User: The target is a bacterial polymerase beta nucleotidyltransferase domain-containing protein.

Target sequence: MTQRKISPKIKEITEKIVKEFQPEKIILFGSFAYGKPKPSSDIDLLIIKKSKKRKVERIKEVLMKVESDIPLGPVVYTPKEIQERLDLGDFFFQSIFKKGKLLYEK

Starting binder: SREEVDRLVVIFDRLQGRSYDARFEIAIAEQNGPEGSEEIQRLEEELERLYEARQRVYRRIRRAA

The predicted pose of the binder on its target:
């Protein structure tokens, strides 16, 4: 896997998210990380951010504050929630950490 | 209204989940070689419908804000 597969748009979006939310980590997953992207593909992002807000509110803030020409698929979890999912053996999160592309880490 | 946007975000998140489930099933079917071709085609059509639905919901979220 190489940086050449990450479009400049993904880098720009990552920088916007970091400025706006100061998350702990951002991981790219899905088609743009390890699949075959199509014209209808989302930029799928796992955003790890400490927060006391409900999941719906965290997603809302990203959708409202981060504009993108390519549709975003934001998944926003706290570090505690991530650890809980991994402890349960959740394949979705295991796959992201195994195959995903680290875009940002504080 | 805040309640309307919250409902739209819940719908958006649900559509994301269904899209991820379909992608996971495609990945499984691809491991099966040609035997999975019809299932993959169906799932890709579903992904396209889910993408369009998410875009409509996203635009409503943006307008309601």
């Amino acid at each position: 896997m190489t940086q050449r597969k990450i479009s400049p748009k993904i880098k720009e979006i990552t920088e916007k998210i970091v400025k706006e939310f100061q998350p702990e980590k951002i991981i790219l997953f899905g088609s743009f990380a390890y699949g075959k992207p199509k014209p209808s593909s989302d930029i799928d992002l796992l955003i790890i951010k400490k927060s006391k807000k409900r999941k719906v509110e965290r997603i809302k803030e990203v959708l409202m504050k981060v504009e993108s020409d390519i549709p975003l698929g934001p998944v926003v979890y706290t570090p505690k929630e991530i650890q809980e999912r991994l402890d349960l053996g959740d394949f979705f999160f295991q796959s992201i950490f195994k195959k995903g592309k680290l875009l940002y880490e504080k | 209204s805040r309640e309307e946007v919250d409902r739209l975000v819940v719908i958006f998140d649900r559509l994301q989940g269904r899209s991820y489930d379909a992608r996971f099933e495609i990945a499984i079917a691809e491991q099966n070689g040609p035997e999975g071709s019809e299932e993959i085609q169906r799932l890709e059509e579903e992904l396209e419908r889910l993408y369009e639905a998410r875009q409509r919901v996203y635009r409503r979220i943006r307008r309601a804000a």

All structures and binding outcomes here are computed, not measured.

The first candidate has binder edits Tyr20→Phe and Tyr58→Gly. Tyr20 packs against target Phe29 and Phe92, Tyr58 against target Leu63. Quick check on the prediction: gain, loss, or wash?

Reply: A predicted loss. Phe20 keeps both partners and adds target Val75, but Gly58 holds no contact. Removing that ring and putting flexible glycine in a helix is the likelier cost.

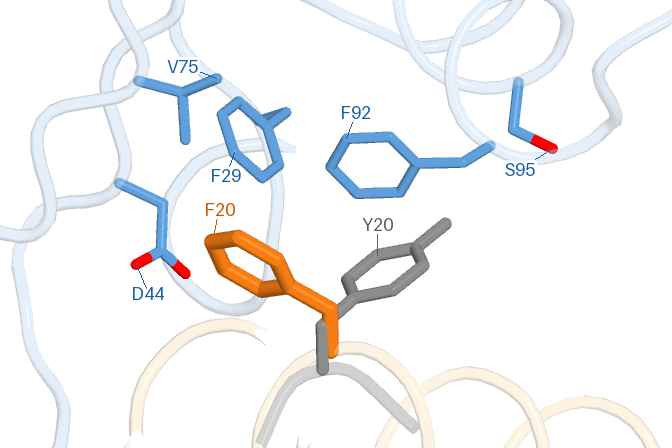
Tyr20→Phe near target Phe29, Val75 and Phe92, with the old side chain gray, the new orange and target residues blue. Dashes in these pictures mark polar contacts in a single prediction; the text counts only contacts that most of the models share.

User: Arg2→Glu and Gln31→His? Arg2 grazes target Lys60, and Gln31 has no stable partner. Is this candidate predicted to bind less well than the starting design?

Reply: No, it is predicted to bind better, and becomes the best design so far. Glu2 forms a salt bridge with Lys60, plausibly replacing repulsion with attraction. His31 makes no lasting contact, though neither edit is tested alone.

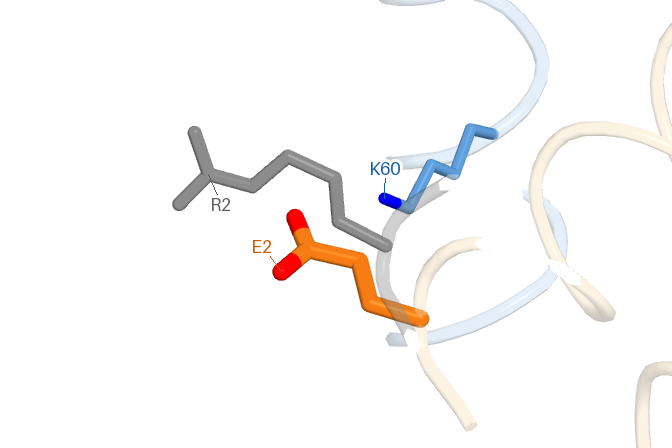
Arg2→Glu beside target Lys60.

User: Phe12 sits against target Ile59, Leu63 and Pro74. Arg62 touches target Glu67 and hydrogen-bonds to the backbone of Leu63 and Met64. Are Phe12→Tyr and Arg62→Trp expected to enhance or reduce affinity?

Reply: Expected to reduce it sharply, with no reliable binding arrangement. A hydroxyl may suit Phe12's greasy surroundings poorly, or tryptophan may be too bulky.

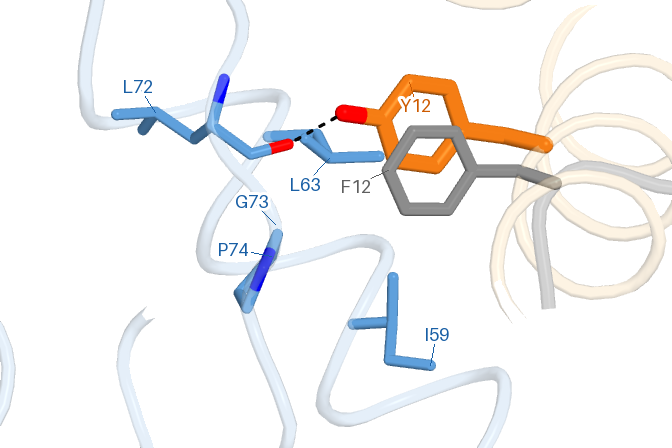
Phe12→Tyr among target Ile59, Leu63 and Pro74.

User: Take Gln16→Lys, Phe24→Tyr, Tyr58→Phe and Arg62→Met. On the target, Gln16 touches Gly73 and Pro74's backbone; Phe24 touches Phe91; Tyr58 touches Leu63, Pro71 and Leu72; Arg62 is as before. Does predicted binding weaken?

Reply: Yes, greatly. The model cannot place the binder confidently, so no single edit can be blamed.

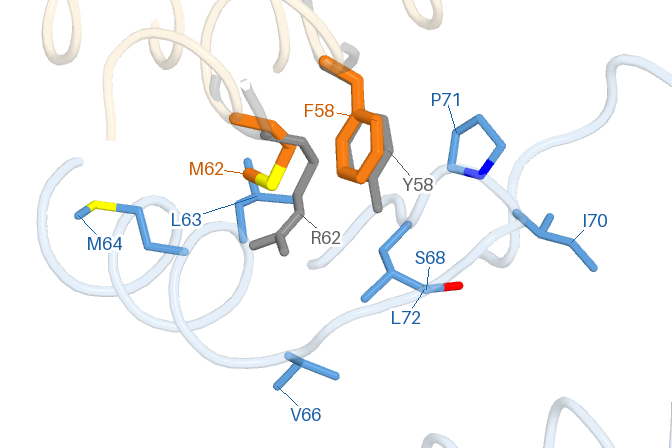
Tyr58→Phe and Arg62→Met near target Leu63, Met64 and Pro71.

User: Ile28 has no stable partner, while Gln55 hydrogen-bonds to target Ser40 and Asp42 and rests on Pro71. Ile28→Thr with Gln55→Arg: gain, loss, or wash?

Reply: A predicted gain, and both carry forward. Arg55 keeps those partners and now forms a salt bridge with Asp42. That charge pairing probably helps, since Thr28 makes no lasting contact here.

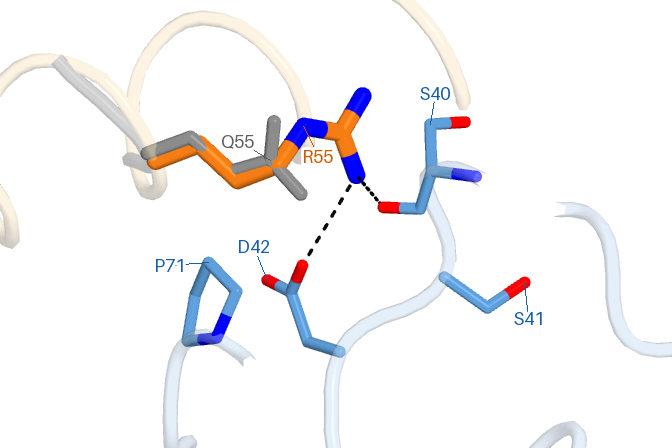
Gln55→Arg beside target Ser40, Asp42 and Pro71.

User: Would Glu46→Arg with Ile61→Thr be expected to bind less well than the best design so far? Glu46 lacks a steady contact, and Ile61 leans on target Leu63.

Reply: Yes, less well in the prediction. Arg46 finds no partner, Thr61 merely brushes target Met64, and binder Asp13 loses its salt bridge to target Lys55. Reduced hydrophobic packing may contribute.

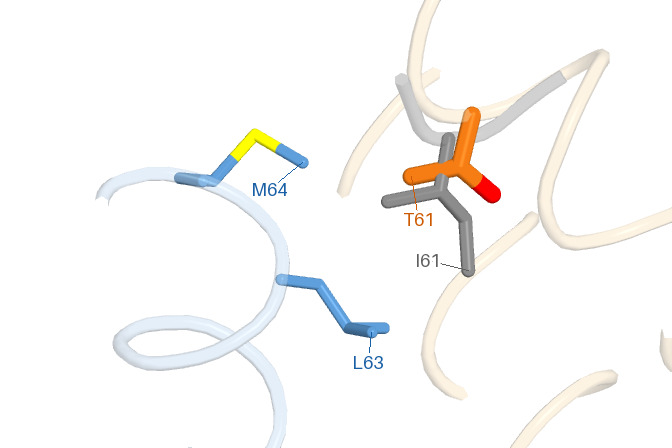
Ile61→Thr near target Leu63 and Met64.

User: Tyr20 now touches target Phe29, Val75 and Phe92, and Arg62 bonds to the backbone of target Leu63 and Met64. Are Tyr20→Met and Arg62→Met expected to enhance or reduce affinity?

Reply: They are expected to do neither, so the pair is not kept. Met20 reaches target Val75, Tyr77, Phe92 and Phe93, while Met62 only packs against Leu63. Broader packing might offset the lost hydrogen bonds.

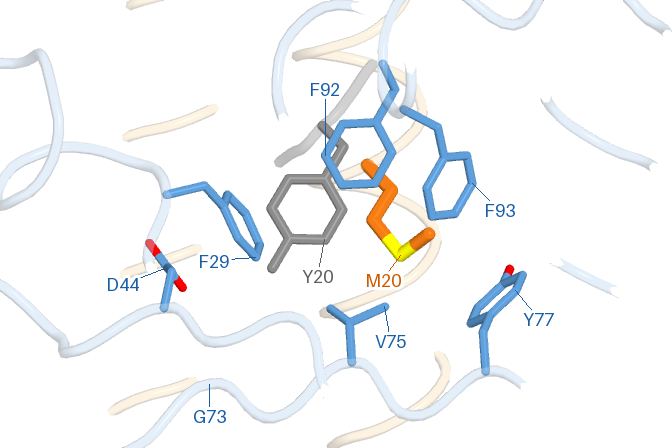
Tyr20→Met among target Val75, Tyr77, Phe92 and Phe93.

User: Next are Ala27→Tyr and Arg55→Phe. Ala27 touches target Phe91, and Arg55 holds target Ser40, Asp42 and Pro71. Does the model show weaker binding?

Reply: Yes, much weaker. Tyr27 still meets Phe91, but Phe55 retains only Pro71. Losing the hydrogen bond and salt bridge probably hurts, as phenylalanine can supply neither.

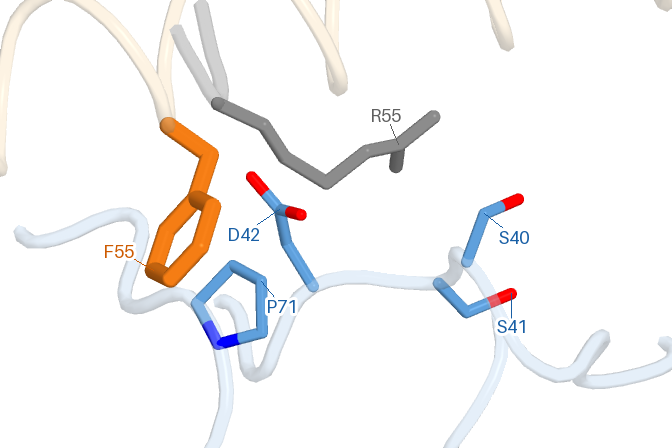
Arg55→Phe beside target Ser40, Asp42 and Pro71.

User: Consider Asp6→Asn, Asp13→Thr, Tyr20→Met and Tyr51→Leu. Asp6 pairs with target Lys60 but lies near Glu57. Asp13 pairs with target Lys55 and touches Ile59. Tyr20 is as before, and Tyr51 grazes target Asp42. Gain, loss, or wash?

Reply: A predicted gain, making this the best design so far. Asn6 hydrogen-bonds to Lys60 without repelling Glu57, Thr13 packs against target Val56 and Ile59, and Met20 again reaches its four partners. Leu51 still only grazes Asp42. Less repulsion and better hydrophobic fit could explain it, but the credit cannot be divided.

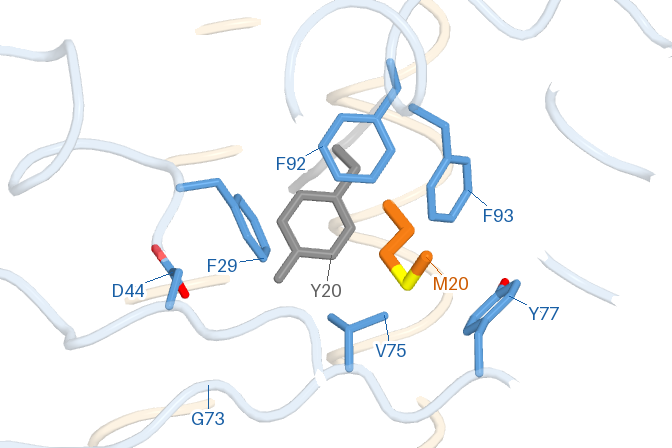
Tyr20→Met near target Val75, Tyr77, Phe92 and Phe93.

User: Arg23 bridges to target Asp44 and lies against Phe29 and Phe92. Arg55 still holds target Ser40, Asp42 and Pro71. Is the candidate with Arg23→Lys and Arg55→Ala predicted to bind less well?

Reply: Yes, far less well by prediction. Lys23 keeps Asp44 and Phe92, whereas Ala55 keeps only Pro71. Stripping the polar contacts from position 55 is again the likelier cause.

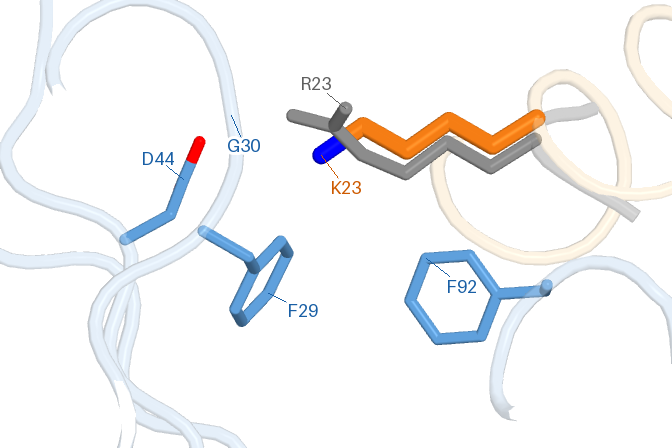
Arg23→Lys near target Phe29, Asp44 and Phe92.

User: With Arg23 on those same partners and Phe24 now on target Asp90, are Arg23→Asn and Phe24→Tyr expected to raise or lower affinity?

Reply: Neither is expected, so Arg23 and Phe24 stay. Tyr24 keeps Asp90, and Asn23 touches only Phe92. Arg23's salt bridge seems dispensable, perhaps because binder Arg54 also pairs with target Asp44.

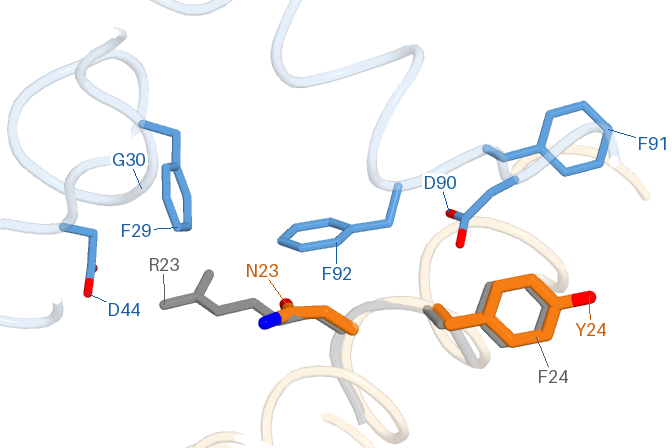
Arg23→Asn and Phe24→Tyr near target Asp44, Asp90 and Phe92.

User: Val5 touches target Met64, and Ala27 touches target Phe91 and Phe92. Do Val5→Leu and Ala27→Lys weaken predicted binding?

Reply: No, it is about the same, and neither is adopted. Both keep their partners, and Lys27 adds target Ser95. Position 27 apparently has room for a long, flexible chain.

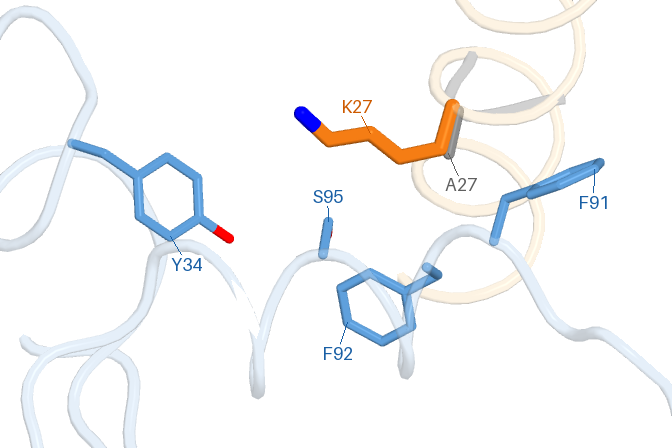
Ala27→Lys near target Phe91, Phe92 and Ser95.

User: Val10 barely reaches target Val56, and Gln16 hydrogen-bonds to target Pro74's backbone. Val10→Ala with Gln16→Glu: gain, loss, or wash?

Reply: A predicted wash, so nothing changes. Ala10 still grazes Val56, and Glu16 trades the hydrogen bond for packing against target Val75, suggesting that bond is not essential.

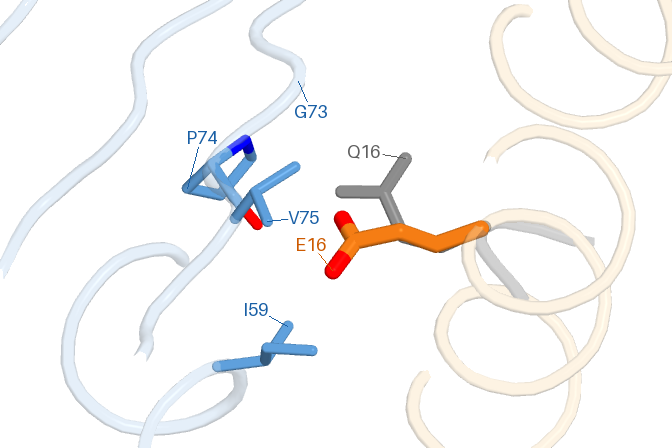
Gln16→Glu near target Pro74 and Val75.

User: Would a candidate with Val5→Ile, Ile40→Gly, Arg59→Asn and Ile61→Thr be expected to bind less well? Val5 touches target Met64, Ile40 has no stable partner, Arg59 skims target Pro71, and Ile61 now only skims target Leu63 and Met64.

Reply: No, about as well in the model, and the edits are set aside. Ile5 keeps Met64, Gly40 stays unengaged, and Asn59 and Thr61 remain marginal. Thr61 may be tolerated here because Ile61 has little packing left to lose.

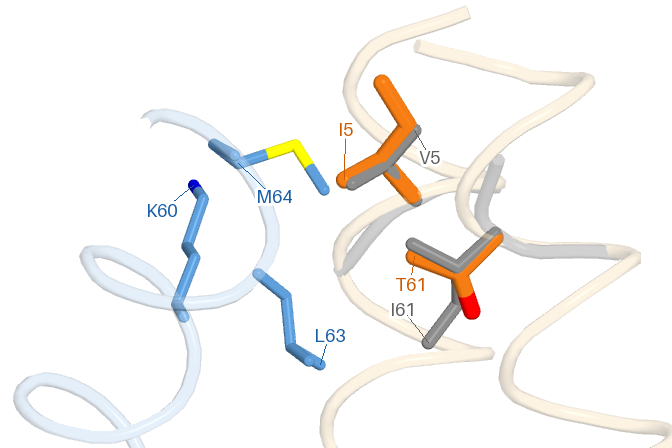
Val5→Ile and Ile61→Thr near target Leu63 and Met64.

User: Is Val5→Ile with Glu30→Lys expected to enhance or reduce affinity? Val5 rests on target Met64, and Glu30 has no regular contact.

Reply: Expected to do neither, and the pair is dropped. Ile5 keeps Met64 and Lys30 finds no partner, which probably explains why reversing the charge matters little.

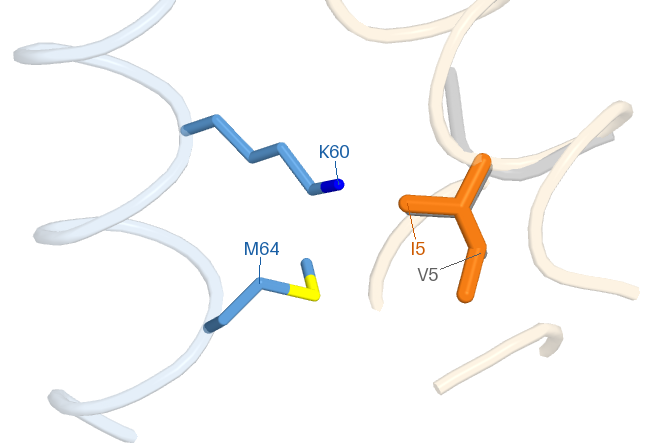
Val5→Ile beside target Lys60 and Met64.

User: Ala27 sits on target Phe91 and Phe92, and Arg54 forms salt bridges with target Asp42 and Asp44. Do Ala27→Met and Arg54→His weaken predicted binding?

Reply: Yes, substantially. Met27 keeps only Phe91, and His54, shorter and mostly uncharged, just brushes target Asp42 and Gly73. Since position 27 tolerates lysine, losing both salt bridges is the stronger suspect.

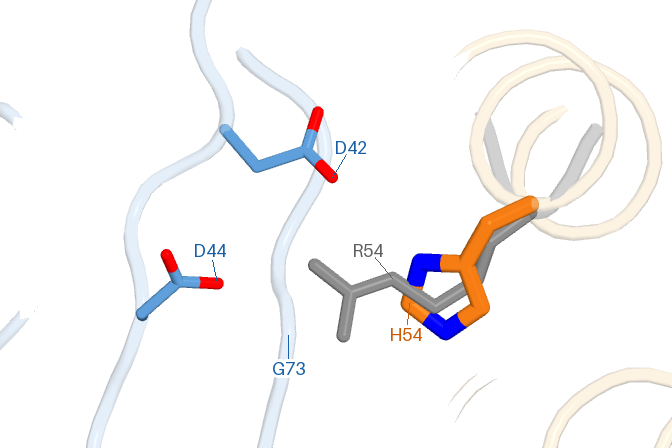
Arg54→His near target Asp42, Asp44 and Gly73.

User: Arg55 holds target Ser40, Asp42 and Pro71. Arg62 bonds to target Leu63's backbone and pairs with Glu67. Arg55→Lys with Arg62→Gln: gain, loss, or wash?

Reply: A predicted wash, so the arginines remain. Both salt bridges go, but Lys55 still hydrogen-bonds to Ser40 and touches Pro71, and Gln62 keeps the backbone bond. Unlike phenylalanine or alanine, lysine preserves a positive hydrogen-bond donor, which may suffice.

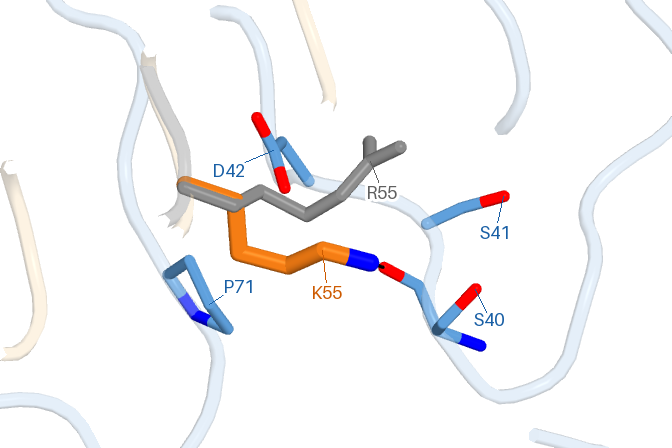
Arg55→Lys beside target Ser40, Asp42 and Pro71.

User: Is Glu45→Ala with Arg59→Asn predicted to bind less well? Glu45 has no steady partner, and Arg59 skims target Pro71.

Reply: No, about as well by prediction, and neither is kept. Ala45 stays unengaged and Asn59 still skims Pro71, so both positions look peripheral.

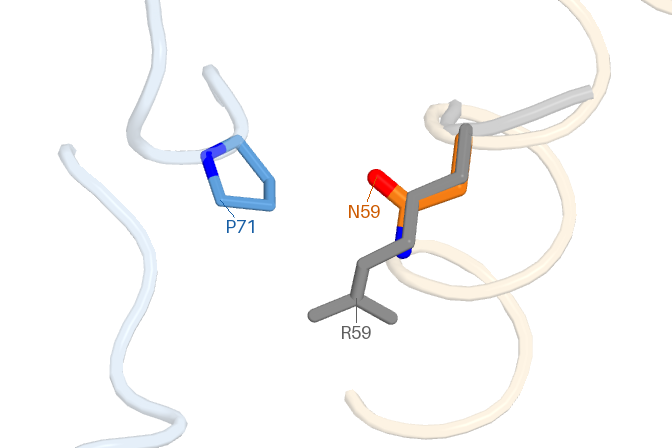
Arg59→Asn near target Pro71.

User: Which design is best overall, and what does this target want?

Reply: The best carries Arg2→Glu, Asp6→Asn, Asp13→Thr, Tyr20→Met, Ile28→Thr, Gln31→His, Tyr51→Leu and Gln55→Arg. It has a confidently modelled interface and is predicted to bind far better than the start.

Final binder: SEEEVNRLVVIFTRLQGRSMDARFEIATAEHNGPEGSEEIQRLEEELERLLEARRRVYRRIRRAA

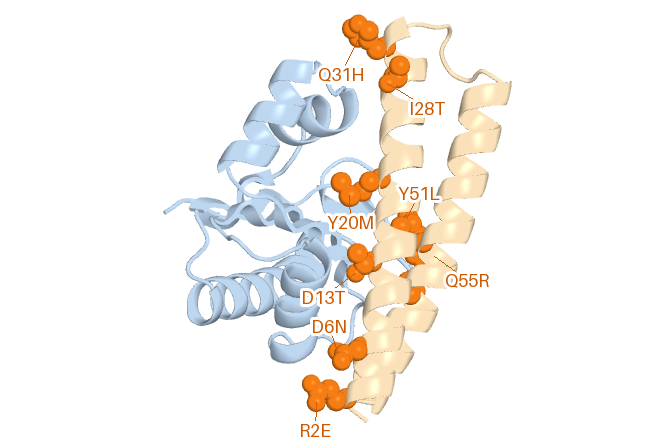
The final complex, with the target pale blue, the binder pale orange and changed side chains as orange spheres.

Although edits always come in groups, the predictions most consistently favor positive charge on the binder's second helix: Arg54 facing target Asp42 and Asp44, and arginine or lysine at 55 reaching target Ser40. Nearby, they favor keeping Tyr58 against target Leu63, Pro71 and Leu72.

Along the first helix, they favor packing side chains: Phe12 on target Ile59, Leu63 and Pro74, Thr13 on target Val56 and Ile59, and Met20 among target Val75, Tyr77, Phe92 and Phe93. Neutral Asn6 appears to suit target Lys60 beside Glu57. Binder positions 5, 10, 30, 45 and 59 tolerate the changes tried.

The predictions argue against histidine at 54, nonpolar residues at 55 and glycine at 58, and, less certainly, against pairing tyrosine at 12 with tryptophan at 62.